User: A methionine lies among small alanines along one helix of my target, a four-helix bundle copper-binding protein from Bacteroidota. What suits that surface?

Target: MKNSAMIEACLACFAACEMCATECIKMISADHLRCIALCRDCAEICALCIKLEQRDSEFSHDVMQLCVESCTACAAECEKFAAHHDHCRECAEVCRKCASECQAA

Starting nanobody: QVQLVESGGGLVQPGGSLRLSCAASGSISSIILVGWYRQAPGEQRESVASMVSPELTYYADSVKGRFTISRDNAKNTVALQMNSLKPEDTAVYYCHALGSSGGRYRRYWGQGTQVTVSS

Computed backbone of the complex, before any changes:
Amino acid sequence: MKNSAMIEACLACFAACEMCATECIKMISADHLRCIALCRDCAEICALCIKLEQRDSEFSHDVMQLCVESCTACAAECEKFAAHHDHCRECAEVCRKCASECQAA
Amino acid sequence: QVQLVESGGGLVQPGGSLRLSCAASGSISSIILVGWYRQAPGEQRESVASMVSPELTYYADSVKGRFTISRDNAKNTVALQMNSLKPEDTAVYYCHALGSSGGRYRRYWGQGTQVTVSS
Repeated sequence: MKNSAMIEACLACFAACEMCATECIKMISADHLRCIALCRDCAEICALCIKLEQRDSEFSHDVMQLCVESCTACAAECEKFAAHHDHCRECAEVCRKCASECQAA
Repeated sequence: QVQLVESGGGLVQPGGSLRLSCAASGSISSIILVGWYRQAPGEQRESVASMVSPELTYYADSVKGRFTISRDNAKNTVALQMNSLKPEDTAVYYCHALGSSGGRYRRYWGQGTQVTVSS
């Protein structure tokens, strides 16, 4: 089914963003504030995307479009730190995959 | 040193059931995601099911309606109930988790357990 790939990608993205936000908070640096905020927002949007798709919601497509936007912004921010922090690099990769799957759905 | 340990694999007839279980050999806390992957001989490893919470779950199309992933947070274990098993489900099944140990999030994998569905 075409939506299974989107659900898998959003679930992976939720988990990576939760991890990334938590690890960035531990670094206690103002440099990571935007990354933390975007990861937290992206996780919530990915979760909503999964829930609405599983309910066959009339708003599922609109939330997928929002998910593309949030995952793209989150990935771009995480990439700034990816050379030095594995959680940022992984989060960026997963967010880019999720954006791609939400765009294709 | 933390490792995931699977159990419950074996030989079963088509249409039968098995329940896989997965537990950590050491301390893992703050588990975000658990999942099951499988690999048949000569094939790439594929995702079977994964879970953050009862509302945030994934199942591969090939197992939907037949397999159920679940967690027991009190025991930090994860299970895969496999019903209506088919020969195509024959594979080594691997447990996977994203969780914290020693203050750092890591991905953990089990060693695998064989599931064989055959007459």

Reply: All structures and binding effects here are computed estimates that no experiment has tested. Numbering runs sequentially along each chain, not by an antibody scheme. Changed residues are always the binder's, and the residues they touch are the target's.

User: What about Met51 to Tyr, Tyr58 to Lys and Arg107 to Tyr? Met51 grazes Leu11, Tyr58 lies against Ser4, Ile7 and Glu8, and Arg107 forms a salt bridge with Glu90.

Reply: The predicted effect is strongly negative, and no reliable pose emerges. Giving up both a ring contact and a salt bridge may be too costly.

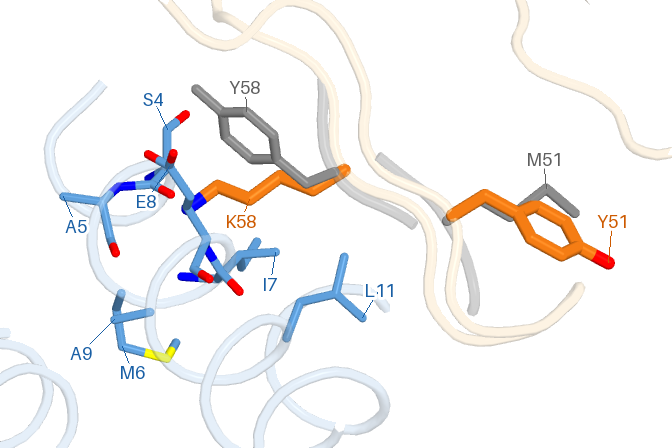
Tyr58 to Lys and Met51 to Tyr, overlaid on the earlier pose near target Ile7, Glu8 and Leu11, with old side chains gray, new ones orange and target residues blue. Here and below, any dashes link polar atoms that lie close in one sampled model; the text counts only contacts that most of the models share.

User: Again from the start, take Leu56 to Arg, Thr57 to Tyr and Tyr58 to Pro. Leu56 contacts Phe14, Ala47, Ile50 and Lys51, and Thr57's backbone hydrogen-bonds to Gln54.

Reply: This is predicted to destabilize the complex greatly, leaving its arrangement uncertain. Arginine would bring positive charge to a greasy patch beside target Lys51, and proline may distort CDR2.

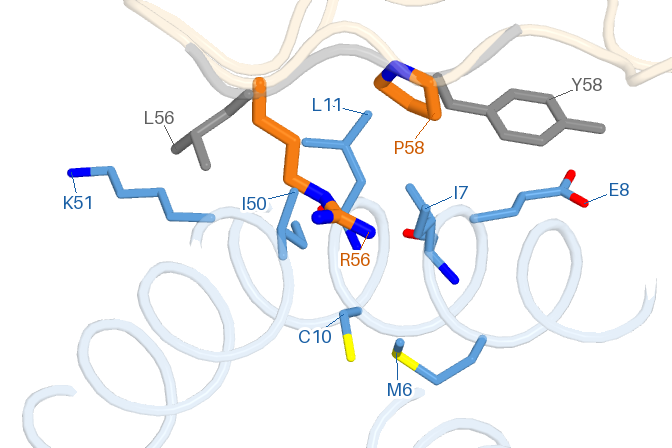
Leu56 to Arg and Tyr58 to Pro, overlaid on the earlier pose near target Ile7, Ile50 and Lys51.

User: And Ile32 to Tyr, Leu98 to Trp and Tyr105 to Phe? All three touch Met19. Ile32 also meets Ala15 and Glu18, Leu98 meets Ala15, and Tyr105 meets Thr22 and Glu23.

Reply: The variant is predicted to stabilize the complex and becomes the best design so far. Tyr32 adds a hydrogen bond to Thr22, and Trp98 spreads across Ala12, Ala15, Ala16, Met19 and Val94. Phe105 moves to Ala16, Met19, His87, Glu90 and Cys91, its backbone bonding to Glu90, while Arg107 loses its salt bridge. Small alanines probably let rings lie close to the helix, though no single change can be credited.

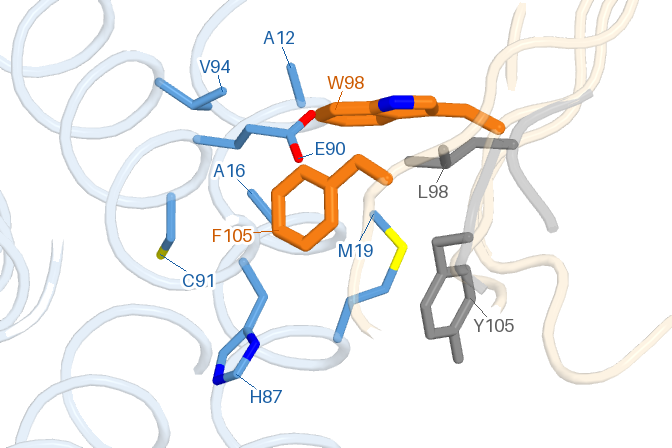
Tyr105 to Phe and Leu98 to Trp near target Ala16, Met19 and Val94, with the old binder overlaid on the new pose.

User: From there, what about Trp98 to Lys, Phe105 to Lys and Gly99 to Trp? Gly99 just brushes Met19.

Reply: The predicted effect is heavily negative, with no dependable pose. Burying two lysines against a largely nonpolar surface is a plausible cause.

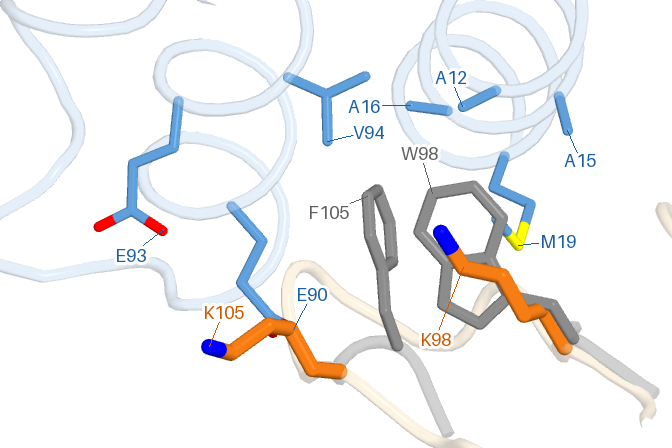
Phe105 to Lys and Trp98 to Lys, overlaid on the earlier pose near target Ala15, Ala16 and Met19.

User: Consider Leu33 to Val, Val34 to Met, Pro54 to Glu and Thr57 to Ile. Leu33 touches Leu11, Thr57 has its backbone bond to Gln54, and the others make no lasting contact.

Reply: Together they are predicted to stabilize the complex, so this is now the best design so far. Val33 only skims Leu11 and Ala15, Ile57 keeps the backbone bond, and Met34 and Glu54 make no lasting contact. The pose shifts: binder Tyr37 hydrogen-bonds to Glu8 and Tyr58 reaches Gln54, while Tyr32 loses Thr22 and Leu56 loses Phe14. The gain may come from this repositioning.

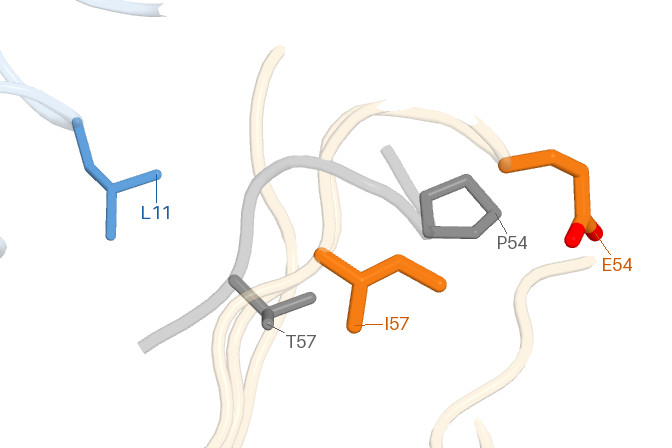
Thr57 to Ile and Pro54 to Glu, shown with target Leu11.

User: On that design, try Val33 to Met, Tyr58 to Val and Arg104 to Asn. Tyr58 now rests on Ile7 and Gln54, and Arg104 forms salt bridges with Asp86 and Glu90, although target Arg89 is close.

Reply: The predicted effect is negative. Met33 reaches Leu11, and Val58 keeps the old contacts and adds Met1, but Asn104 hardly meets the two acids. The lost salt bridges probably matter, as may binder Tyr59's lost backbone bond to Gln54.

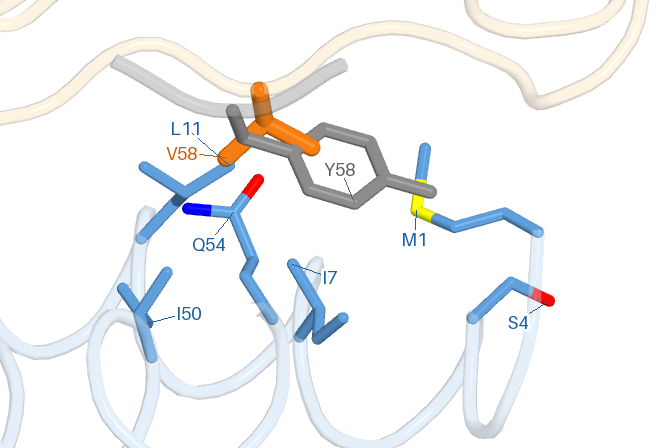
Tyr58 to Val near target Met1, Ile7 and Gln54.

User: What of Ile57 to Phe, Gly103 to Ser, Arg104 to Val and Phe105 to Ile? Gly103 lightly touches Met19, Glu23, His87 and Glu90. Phe105 covers Ala15, Ala16, Met19, Glu90 and Val94.

Reply: These are predicted to destabilize the complex severely. Phe57 retains the Gln54 bond and Ser103 makes a backbone bond with His87. However, Val104 cannot form salt bridges, and Ile105 loses Val94 and the backbone bond to Glu90, which likely loosens CDR3's hold.

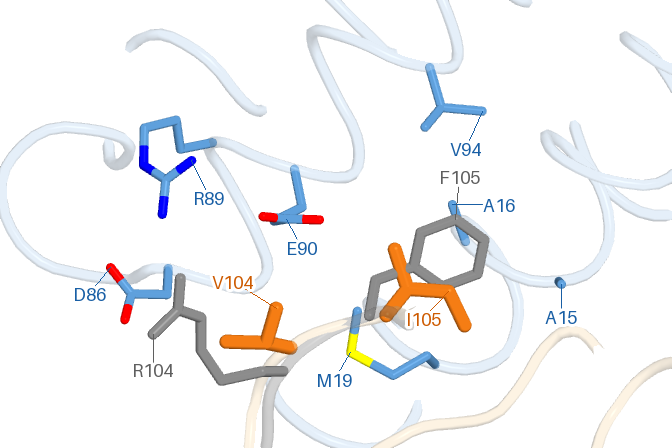
Phe105 to Ile and Arg104 to Val near target Met19, Asp86, Glu90 and Val94.

User: Suppose we make Tyr32 to Ser, Val52 to Pro, Tyr58 to Trp and Phe105 to Asn. Tyr32 lies over Ala15, Glu18 and Met19, and Val52 touches Phe14.

Reply: A large negative effect is predicted, and the binder finds no convincing placement. Trading two rings for small polar groups probably strips the cover from target Ala15 and Met19.

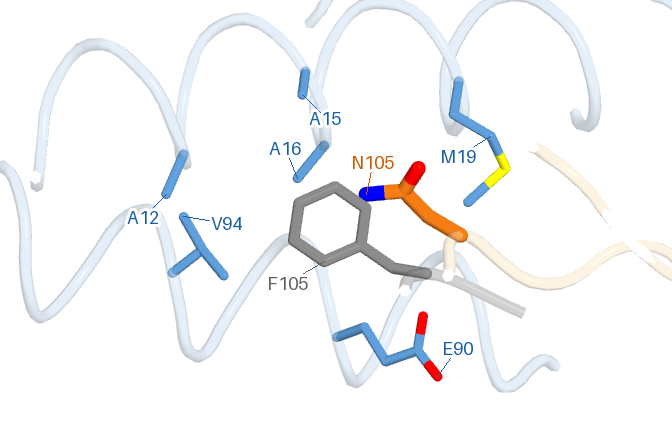
Phe105 to Asn near target Ala15, Met19 and Val94.

User: How about Tyr32 to Val, Ser50 to Asp and Gly103 to Thr? Ser50 sits against Leu11.

Reply: The variant is predicted to destabilize the complex considerably. Val32 exchanges Glu18 for Phe14, Thr103 only grazes His87, and Phe105 slips off Val94. Asp50 puts a charge against nonpolar Leu11, a likely penalty.

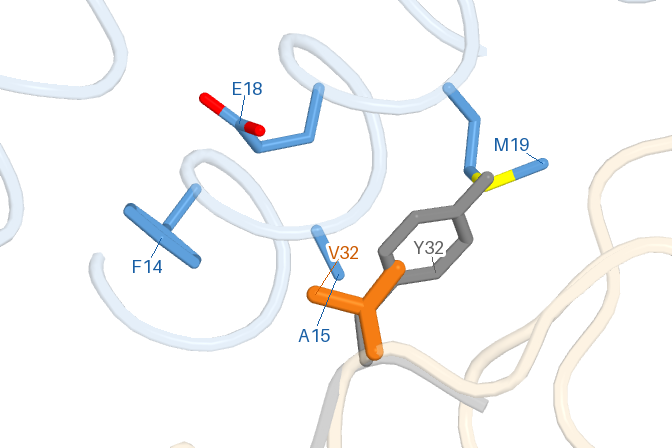
Tyr32 to Val near target Phe14, Ala15, Glu18 and Met19.

User: What if the same contacts are altered by Tyr32 to Glu, Val33 to Leu, Ser50 to Ala and Tyr58 to Met?

Reply: The predicted effect is sharply negative. Glu32 loses Glu18, perhaps through charge repulsion. Leu33 meets Leu11, but Ala50 scarcely does. Met58 contacts Met1, Ile7 and Leu11 while leaving Gln54, and Tyr59's backbone bond there disappears.

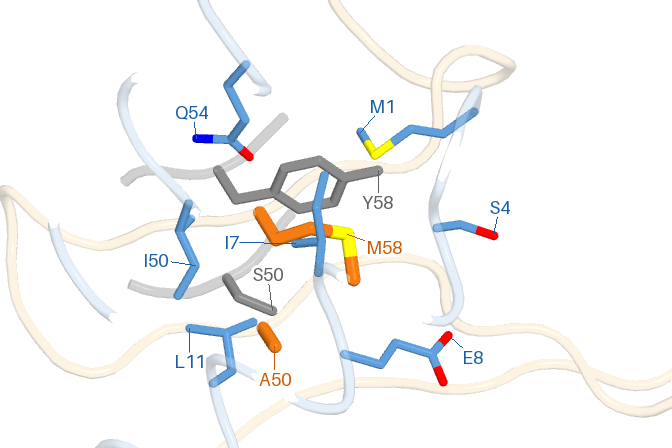
Tyr58 to Met and Ser50 to Ala near target Ile7, Leu11 and Gln54.

User: And Val33 to Ile, Glu55 to Ala and Phe105 to Trp? Glu55 has only a faint contact with Lys51.

Reply: They are predicted to destabilize the complex substantially. Ile33 settles against Leu11 and Ala15, and Ala55 still brushes Lys51. Trp105 gains Ala12 but leaves Met19, suggesting that the larger ring fits differently. Removing an acid near Lys51 could also contribute.

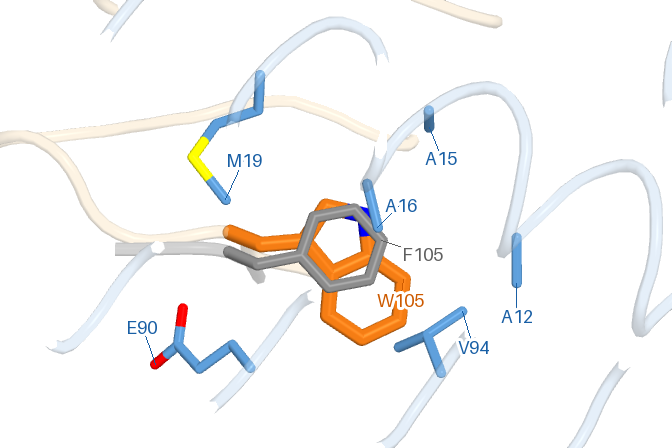
Phe105 to Trp near target Ala12, Met19 and Val94.

User: What about Val33 to Ile with Leu56 to Val and Gly103 to Arg? Leu56 now touches Ala47, Ile50 and Lys51.

Reply: The predicted effect is about neutral, so the best design so far stays. Val56 keeps those contacts, Ile33 touches Leu11, Phe14 and Ala15, and Arg103 reaches Glu23, while Ile57's backbone bond is lost. Ile33 seems tolerable, which points to the other changes in the previous variant.

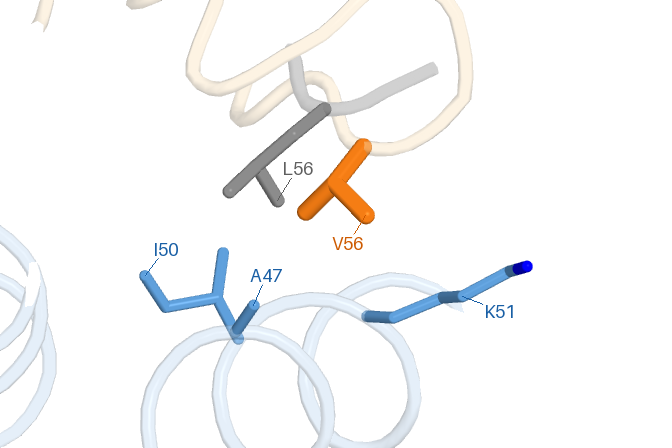
Leu56 to Val near target Ala47, Ile50 and Lys51.

User: Take Tyr32 to Glu, Val33 to Thr, Leu56 to Trp and Tyr58 to Arg, at positions facing the Ala15, Leu11, Ile50 and Ile7 patches respectively.

Reply: This is predicted to destabilize the complex drastically, and no pose can be trusted. Charges replace two contacting rings, and tryptophan may crowd a spot where leucine and valine fit.

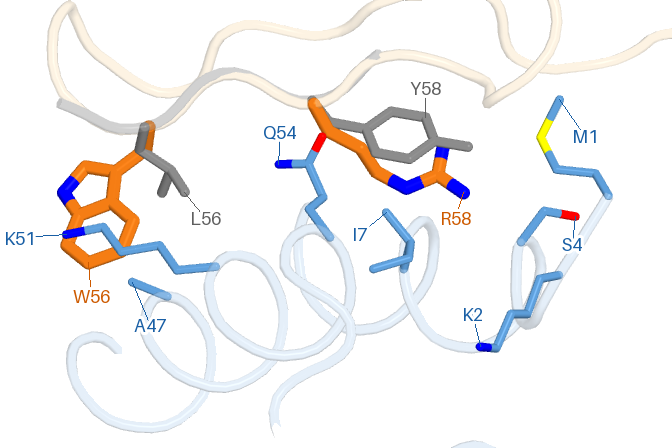
Leu56 to Trp and Tyr58 to Arg, overlaid on the earlier pose near target Ile7, Ala47, Lys51 and Gln54.

User: How do Tyr32 to Val, Trp98 to Phe and Phe105 to Tyr fare? In the present pose, Trp98 covers Ala12 and Ala15.

Reply: Here the predicted effect is negative. Phe98 adds Leu11, Tyr105 preserves the old contacts, and Val32 again swaps Glu18 for Phe14. Binder Tyr37 loses its hydrogen bond to Glu8, but the contacts offer no clear explanation.

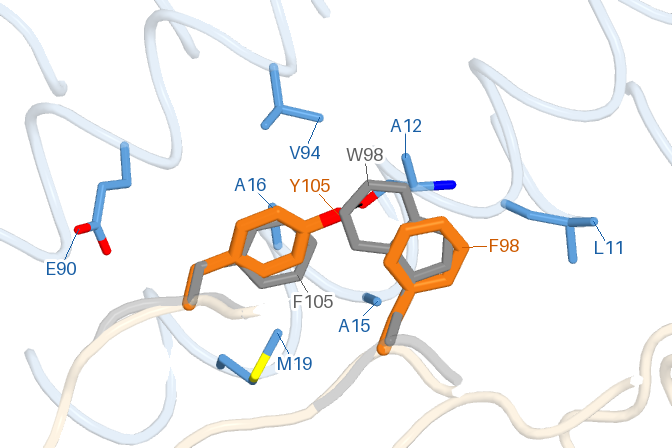
Phe105 to Tyr and Trp98 to Phe near target Leu11, Ala15 and Met19.

User: And Gly103 to Pro, Phe105 to Val and Arg106 to Tyr? Arg106 forms a salt bridge with Glu90.

Reply: The predicted effect is negative and large. Pro103 makes only light contacts, Val105 loses Glu90 and Val94, and Tyr106 has no stable partner. Arg104 also stops nestling against Asp86 and Glu90, so a weaker hold on these acids is a likely cause.

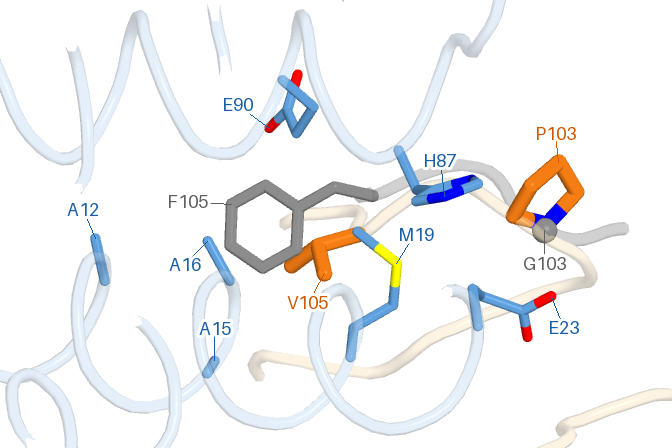
Phe105 to Val and Gly103 to Pro near target Met19, His87 and Glu90.

User: What happens with Glu55 to Asp, Ile57 to Thr and Trp98 to Ile, which touch Lys51, Gln54 and the Ala12 and Ala15 pair respectively?

Reply: Predicted stability is essentially unchanged. Each replacement keeps its predecessor's contacts, although Tyr37's bond to Glu8 is lost. In this pose, position 98 apparently does not need a ring.

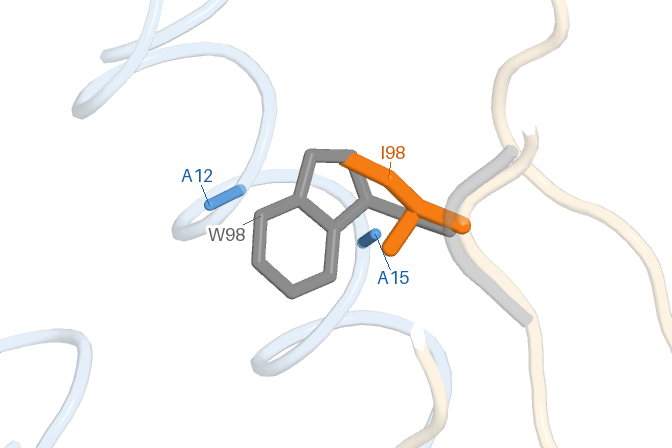
Trp98 to Ile near target Ala12 and Ala15.

User: Which design comes out best, and what does this target want?

Reply: The best in the predictions carries Tyr32, Val33, Met34, Glu54, Ile57, Trp98 and Phe105, and its interface is confidently modeled.

Its sequence: QVQLVESGGGLVQPGGSLRLSCAASGSISSIYVMGWYRQAPGEQRESVASMVSEELIYYADSVKGRFTISRDNAKNTVALQMNSLKPEDTAVYYCHAWGSSGGRFRRYWGQGTQVTVSS

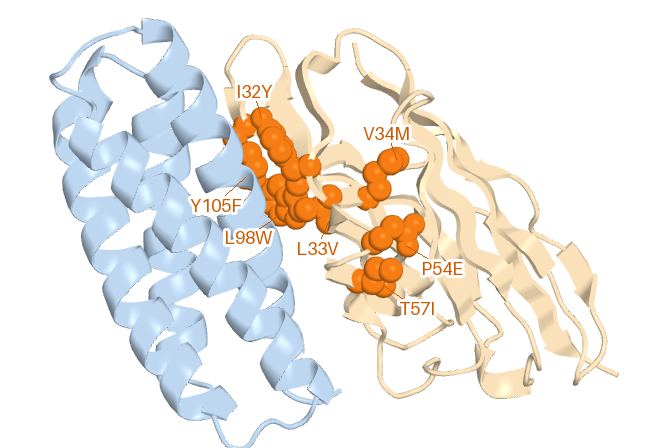
The whole final complex, with the target pale blue, the binder pale orange and side chains that differ from the start as orange spheres.

The predictions favor nonpolar cover over the target's alanines and Met19, supplied by binder Tyr32, Phe105 and a sizable hydrophobic residue at 98. They favor binder Arg104 and Arg106 against target Asp86 and Glu90. In CDR2, they favor leucine or valine at 56 against Ile50, Tyr58 against Ile7 and Gln54, and backbone bonds to Gln54. Binder Tyr37 adds a hydrogen bond to Glu8.

They disfavor charges on the nonpolar patches, arginine or tryptophan at 56, and replacing Tyr32, Tyr58 or Phe105. Since every variant combines several changes, these individual preferences remain inferences.